The target is a bacterial acylphosphatase: MPSIKRIHLIIHGIVQGVNFRFSTRQKALSLGLKGWVRNKKDGSVEAVAEGSEEAISEFIKWCNIGPEMANVTKVQIKEVTASSMLGKFSIEF

The starting antibody Fv, numbered sequentially along its heavy (H:) and light (L:) chains, is: VH: EVQLQESGPGLVKPSETLSLTCTVSGFPLSSYLVSWVRQPPGKGLEWLGVMLNSVNAGYNSVFKSRLTISKDNSKNQVSLKLSSVTAADTAVYYCARLTGKYYPYDYWGQGTLVTVSS VL: DIVLTQSPDSLAVSLGERATINCRASESPPFYFILDLHWFQQKPGQPPKLLIYRTSNRASGIPDRFSGSGSRTDFTLTISSLQAEDVAVYYCHQDQIKVQTFGGGTKVEIK

Computed backbone of the complex, before any changes:
Amino acid sequence: MPSIKRIHLIIHGIVQGVNFRFSTRQKALSLGLKGWVRNKKDGSVEAVAEGSEEAISEFIKWCNIGPEMANVTKVQIKEVTASSMLGKFSIEF
Amino acid sequence: EVQLQESGPGLVKPSETLSLTCTVSGFPLSSYLVSWVRQPPGKGLEWLGVMLNSVNAGYNSVFKSRLTISKDNSKNQVSLKLSSVTAADTAVYYCARLTGKYYPYDYWGQGTLVTVSS
Amino acid sequence: DIVLTQSPDSLAVSLGERATINCRASESPPFYFILDLHWFQQKPGQPPKLLIYRTSNRASGIPDRFSGSGSRTDFTLTISSLQAEDVAVYYCHQDQIKVQTFGGGTKVEIK
């Protein structure tokens, strides 16, 4: 039985102003993930992703790479319990 | 037809910089990762690093202080520079492509022998 | 960094018999990380060739006599019925994207 996981990510580095949020949404949709991504005031990118363990693993790998002009230095990850339903992967502001 | 081709000098003097280019064709370099892997004669495979995107690379910690990997998507080229070489850096140098979804090395170059000698 | 230890260093197997190669990782991946351990075959004078990706998936064109298994830190490549063309050195490889490692290799020969 595939298990459904929800993770919370904080992505650090040169990650804003480099098309990160839109690229993240594109990747997440291709993996069938639910959740969202947003910019934080401290310059990091925050995301929540929910789906199969396989899809989550691939998403984390991509987050460590980023779009062509991103310089990802650290990705902080925690498994979280669902507190609300998530919809189709979106960009939040 | 996916192809990767390593090129550069086959002989490098000790203390100098080894410089190689991997030229790719049959796929967009902006959509795939490329790693450098070497193999000293008679020995195993050694991962050197991976070009992650246009600005960032991952490096084997053993080589990180001497190693630079970069790419130019418009020229379909990934470059390797290894400074301060010694005889221990004599090896066949490969570049290899990772697929986007599963990240295994599905295509490799033929390799180029670099000898470090006076 | 994860260290991969392969055993044995070399292996002699009769034609048609089973060959088993082991790879042990020095540490377990986190819960959110599916294992990215791969197997490569390398013949003299040739670049490595992908056999098995992500523990148990055969690459395109790889015969079904090659299989992979394992979990956590212990992984196995099996050749169910060794053929002459399977004489090669076999490498395990782990891929955490920014840090990657190859095992030391296992030479397989015909007894």

All structures and effects on binding described here are computed, and it would take experiments to confirm them.

What does H:L52→Y do to the starting design, our initial reference? This CDR-H2 leucine rests against I65 in a target helix (target residues carry no prefix).

Prediction: The mutation strongly destabilizes the complex. Tyrosine still reaches I65, but H:N56 loses its hydrogen bond to the V72 backbone, L:R54 loses its salt bridge to E54, and L:I97 shifts from I65 toward N64. The larger ring probably pushes the surrounding interface out of register.

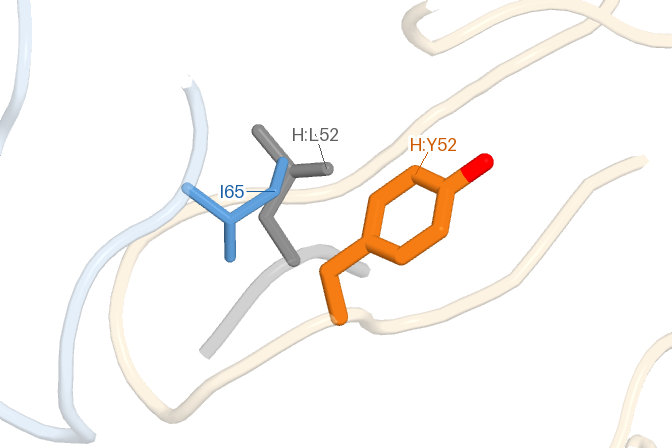
H:L52→Y beside I65, with the old side chain gray, the new one orange and the target blue. Each close-up shows one of several predicted models, with close polar atoms joined by dashes; the description keeps to bonds found in a majority of the models.

How does H:S54→R/L:V99→P fare? H:S54, in CDR-H2, hydrogen-bonds to E68 through both backbone and side chain. L:V99, in CDR-L3, has no consistent contact with the target.

Prediction: Binding is much weaker, and the mutant cannot be placed reliably on the target. Proline may distort the loop carrying the contact residues L:I97 and L:K98, but this mutant alone cannot separate the two mutations.

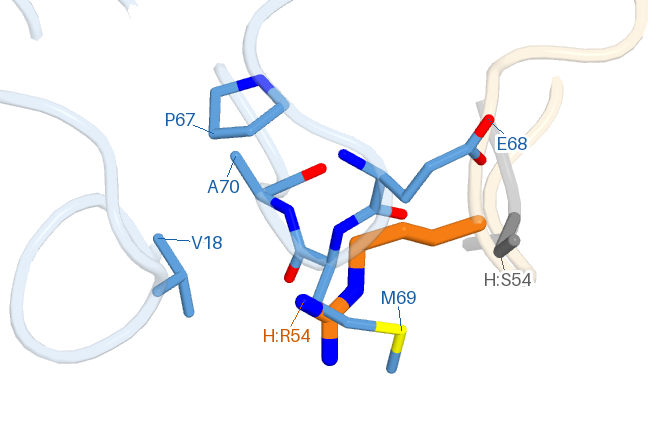
H:S54→R laid onto the reference pose, near V18, P67, E68, M69 and A70.

What about H:Y103→G/L:R54→P? H:Y103 in CDR-H3 makes no lasting target contact, while L:R54 in CDR-L2 lies against E54 and forms a salt bridge with it.

Prediction: The pair is damaging. Neither new residue engages the target, and new contacts from H:N73 to E68 and from L:F33 to I77 do not compensate. The lost charge pair could matter, as could changes in loop shape from flexible glycine or rigid proline.

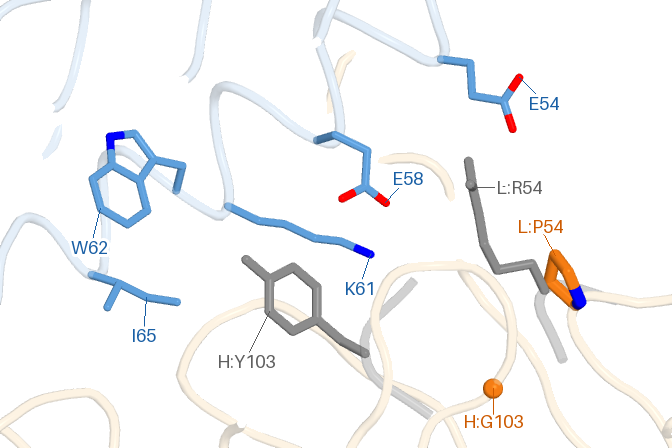
H:Y103→G/L:R54→P with E54, E58, K61, W62 and I65.

What happens with H:S54→D, which replaces the serine hydrogen-bonded to E68?

Prediction: The complex is severely destabilized, with no dependable binding arrangement. Aspartate would put a negative charge next to the E68 carboxylate, so repulsion is the likely cause.

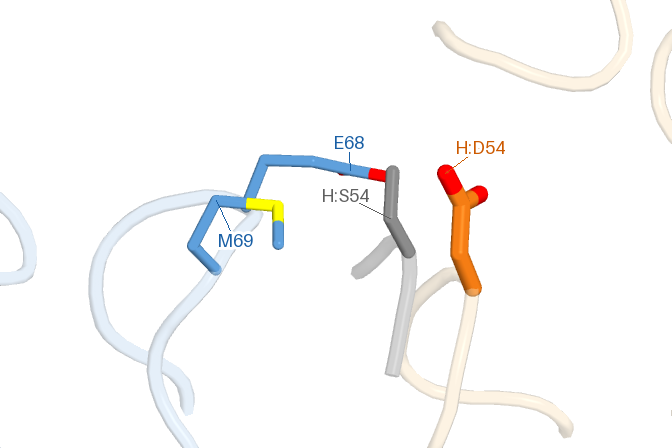
H:S54→D beside E68 and M69.

How does CDR-L1 respond to L:F33→M/L:I34→T? L:F33 only grazes S57. L:I34 leans on E54 and S57, and its backbone hydrogen-bonds to S57.

Prediction: The changes are tolerated, leaving binding about the same. Methionine settles against I60 and K61, while threonine keeps the backbone bond but gives up the packing. Gain and loss may cancel, and the reference is unchanged.

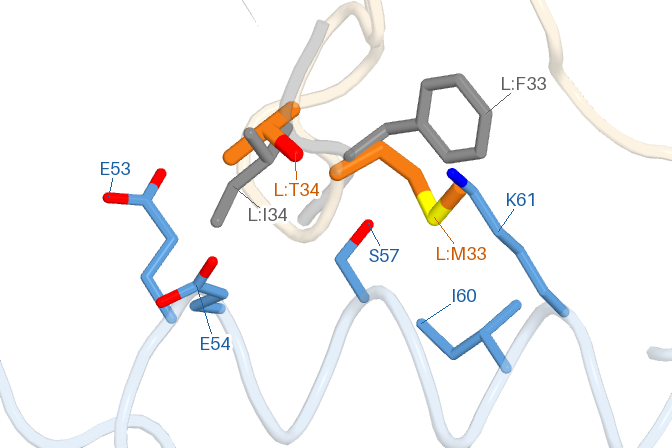
L:F33→M/L:I34→T with E53, E54, S57, I60 and K61.

What is the effect of H:N53→F? This CDR-H2 asparagine hydrogen-bonds to the backbone of I65, P67 and A70, and nestles against P67 and E68.

Prediction: Binding weakens sharply, and no trustworthy pose emerges. A phenyl ring cannot form the amide's hydrogen bonds and is probably too bulky for this turn in the target.

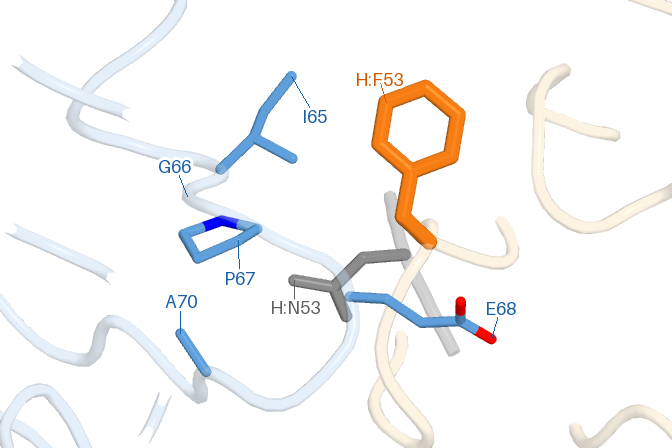
H:N53→F among I65, G66, P67, E68 and A70.

Where does H:S54→R/L:F31→K lead? The serine bonds to E68, and L:F31 in CDR-L1 lies against E79 on a target strand.

Prediction: The combination is neutral, so the reference stays. Arginine keeps the backbone-to-backbone bond with E68 and lies along E68 and M69. Lysine finds no stable partner, and H:N56 trades its bond to V72 for one to N71. Since arginine can be accommodated, L:V99→P becomes the likelier culprit in the earlier pairing.

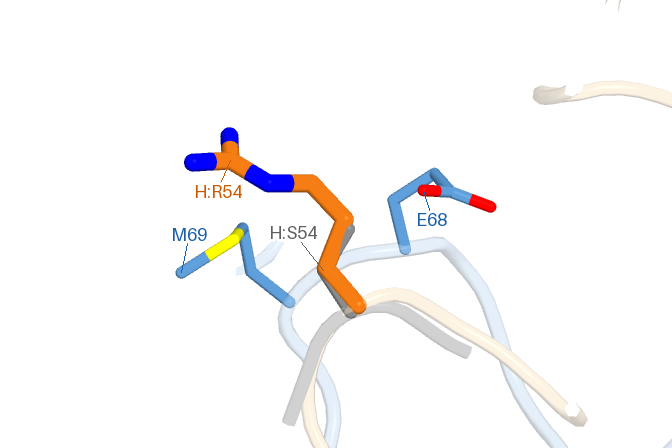
H:S54→R with E68 and M69.

And H:P28→S/H:S54→R? H:P28 in CDR-H1 does not engage the target, while H:S54 is again the partner of E68.

Prediction: This pair strengthens binding and becomes the reference. H:S28 makes no contact. H:R54 preserves the backbone hydrogen bonds to E68 and extends the packing to M69. Its positive charge plausibly suits the acidic neighbor, although no salt bridge appears and the serine may also contribute indirectly.

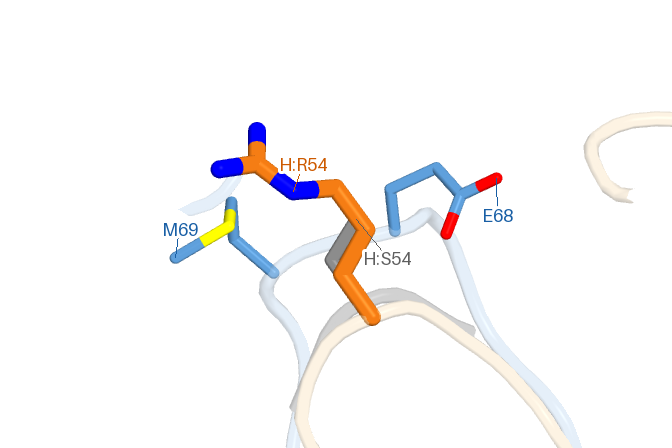
H:S54→R alongside E68 and M69.

What follows from adding H:P104→I? This CDR-H3 proline has no regular contact with the target.

Prediction: The mutation stabilizes the complex and is carried forward. Isoleucine does not engage the target either, but nearby H:Y102 now hydrogen-bonds to E54 and rests against E54 and E58. Removing the proline probably lets the loop turn its tyrosine toward the helix.

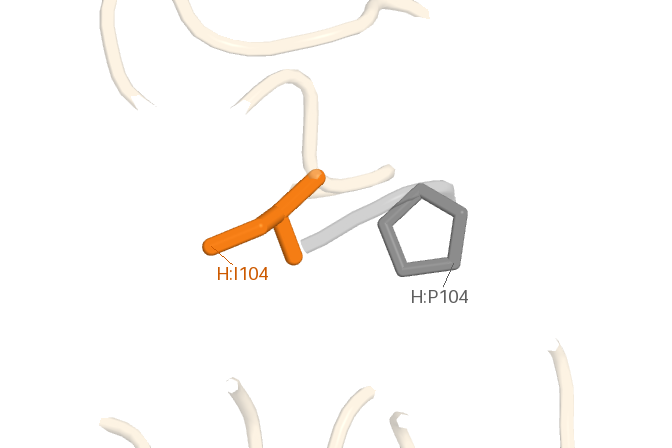
H:P104→I, with no target residue close enough to draw.

How does H:L52→E compare with this reference, where the leucine still meets I65?

Prediction: It is highly damaging. Glutamate stays against I65, but the H:N56 bond to V72 and the H:Y102 packing against E58 disappear, despite added contacts from H:N73, L:Y32 and L:F33. Holding a charge against a hydrophobic side chain is probably costly. Together with the tyrosine result, this suggests a need for a modestly sized nonpolar residue.

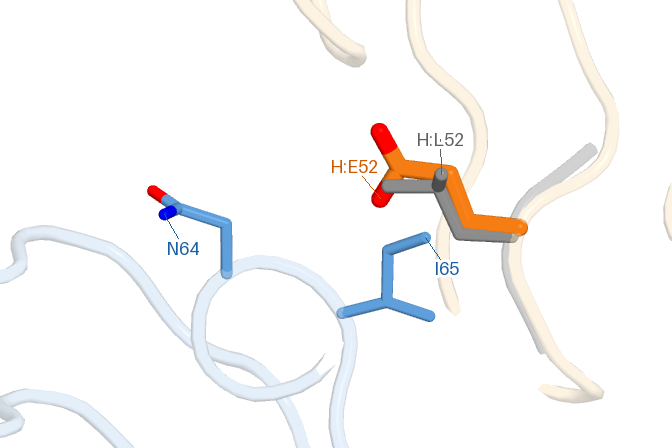
H:L52→E next to N64 and I65.

What does H:L33→F/H:N53→D do? H:L33 in CDR-H1 touches I65, and H:N53 bonds to the backbone of I65, P67 and A70.

Prediction: The complex is greatly destabilized, and its geometry becomes uncertain. Aspartate matches asparagine in size but lacks its hydrogen-bond donor and brings negative charge near E68. Phenylalanine may also crowd I65, so either mutation could be responsible.

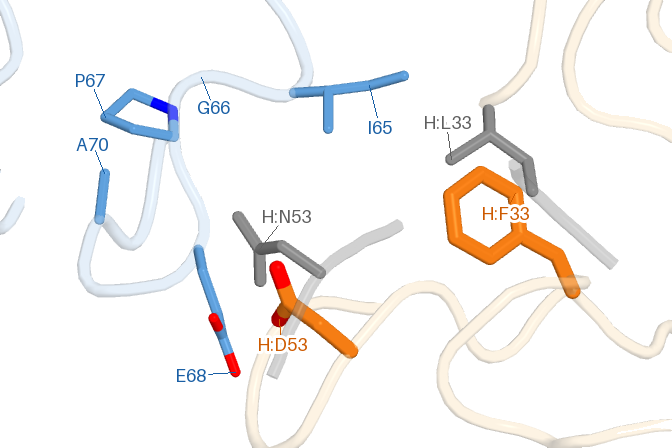
H:L33→F/H:N53→D with I65, G66, P67, E68 and A70.

What about H:L33→I/L:F31→H? H:L33 sits against I65, and in the current reference L:F31 covers I77, K78 and E79.

Prediction: Binding weakens. Isoleucine retains the I65 contact, but histidine does not hold on to the strand. H:N56 switches from the backbone of V72 to that of N64 and I65, and L:K98 stops touching N64. Lost aromatic packing or a shift caused by the branched isoleucine could explain the result.

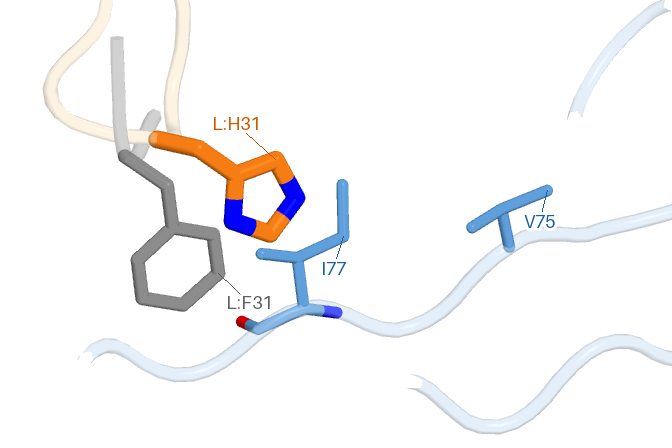
L:F31→H near V75 and I77, with the reference laid onto the mutant's pose.

How does H:Y102→D/L:R54→F turn out? H:Y102 lies against and hydrogen-bonds to both E54 and E58, the latter through its backbone. L:R54 forms a salt bridge with E54.

Prediction: The pair weakens binding dramatically. Aspartate sits close to the like-charged E58, and phenylalanine merely brushes K61. Both residues give up E54, and repulsion from the acidic helix probably adds to the cost, though their shares cannot be separated.

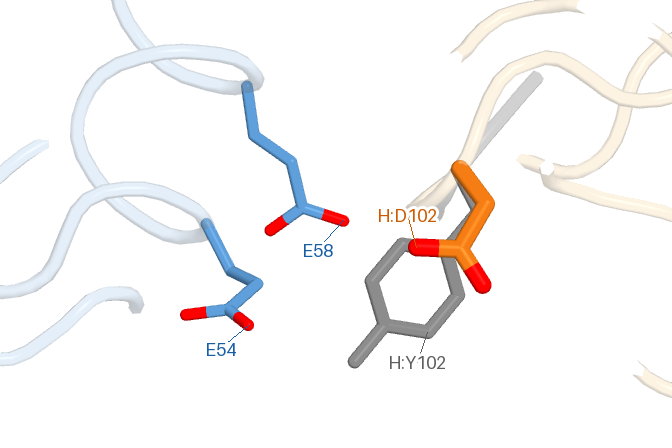
H:Y102→D facing E54 and E58.

What comes of L:I34→L/L:T55→I? In this reference, neither L:I34 in CDR-L1 nor L:T55 in CDR-L2 maintains a target contact.

Prediction: The pair is advantageous and gives a new reference. Neither replacement engages the target, but the L:Y32 backbone now bonds to S57, and L:F33 settles onto I60 and K61. L:R54 loses its salt bridge to E54, so that pairing appears dispensable, and L:I97 leaves I65. One or both mutations may help by reseating CDR-L1.

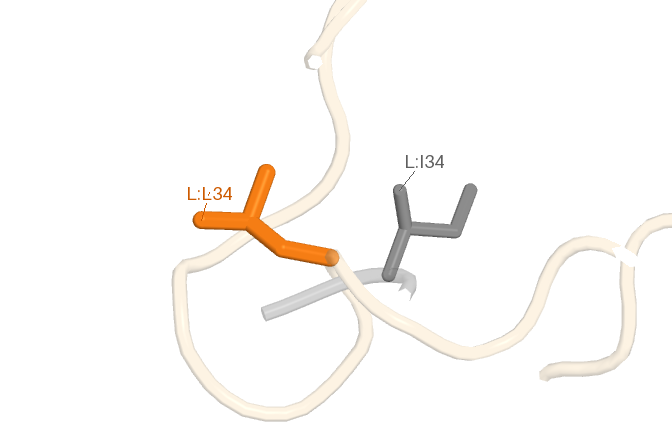
L:I34→L, with no target residue within drawing range.

What is the effect of H:V55→W/L:Y32→H? H:V55 in CDR-H2 touches M69 and A70. L:Y32 lies across S57, I60 and I77, with a backbone hydrogen bond to S57.

Prediction: The mutant is far less stable in complex with the target. Tryptophan keeps only M69, and histidine disengages. L:F31 leaves K5 and I56 for I77, while L:F33 loses I60. The smaller, more polar histidine may unseat CDR-L1, though tryptophan's bulk could also contribute.

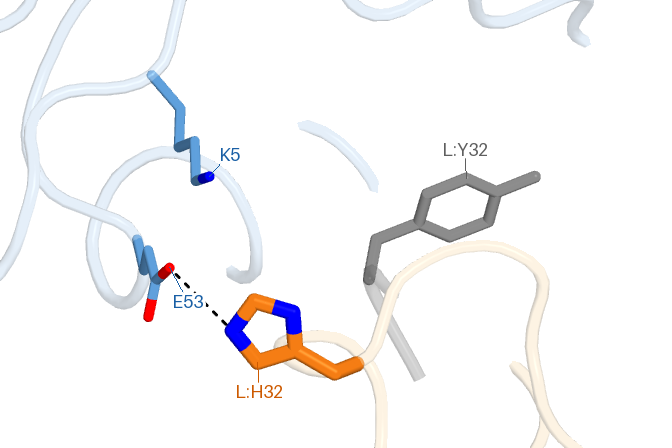
L:Y32→H near K5 and E53, with the reference laid onto the mutant's pose.

The best design combines H:P28→S/H:S54→R/H:P104→I with L:I34→L/L:T55→I. It is predicted to bind much more strongly than the start, with a confidently modelled interface.

Its sequence is: VH: EVQLQESGPGLVKPSETLSLTCTVSGFSLSSYLVSWVRQPPGKGLEWLGVMLNRVNAGYNSVFKSRLTISKDNSKNQVSLKLSSVTAADTAVYYCARLTGKYYIYDYWGQGTLVTVSS VL: DIVLTQSPDSLAVSLGERATINCRASESPPFYFLLDLHWFQQKPGQPPKLLIYRISNRASGIPDRFSGSGSRTDFTLTISSLQAEDVAVYYCHQDQIKVQTFGGGTKVEIK

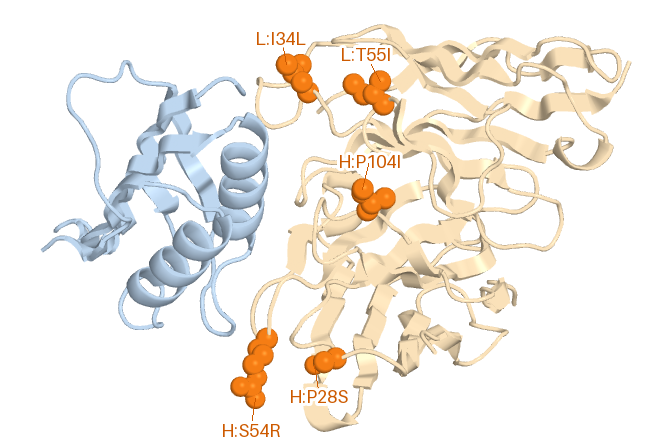
The final complex, with the target pale blue, the binder pale orange and the mutated side chains as orange spheres.

So what does this target want? Around I65 and the loop that follows it, the predictions favor a close-fitting CDR-H2. That means leucine at H:52 against I65, supported by H:L33, and an asparagine amide at H:53 to bond with the target backbone. H:R54 and H:V55 cover M69, framework residue H:K71 pairs with E68, and H:N56 and L:K98 bond to the V72 backbone.

Along the helix, the predictions favor polar or positive partners for the glutamates: H:Y102 meets E54 and E58, and H:K101 pairs with E54. K61 takes the opposite charge from L:D36. Aromatic residues at L:31 and L:32 cover the surface around I56, I60 and I77, while L:33 appears to accept phenylalanine or methionine. Supporting positions also deserve attention, since isoleucine at H:104 improves predicted binding without a contact of its own.

The predictions argue against acidic residues near E68 or E58, bulk or charge at H:52, and losing the amide at H:53. Histidine at L:31 or L:32 and proline at L:54 or L:99 also look unfavorable, though each appears only alongside another mutation.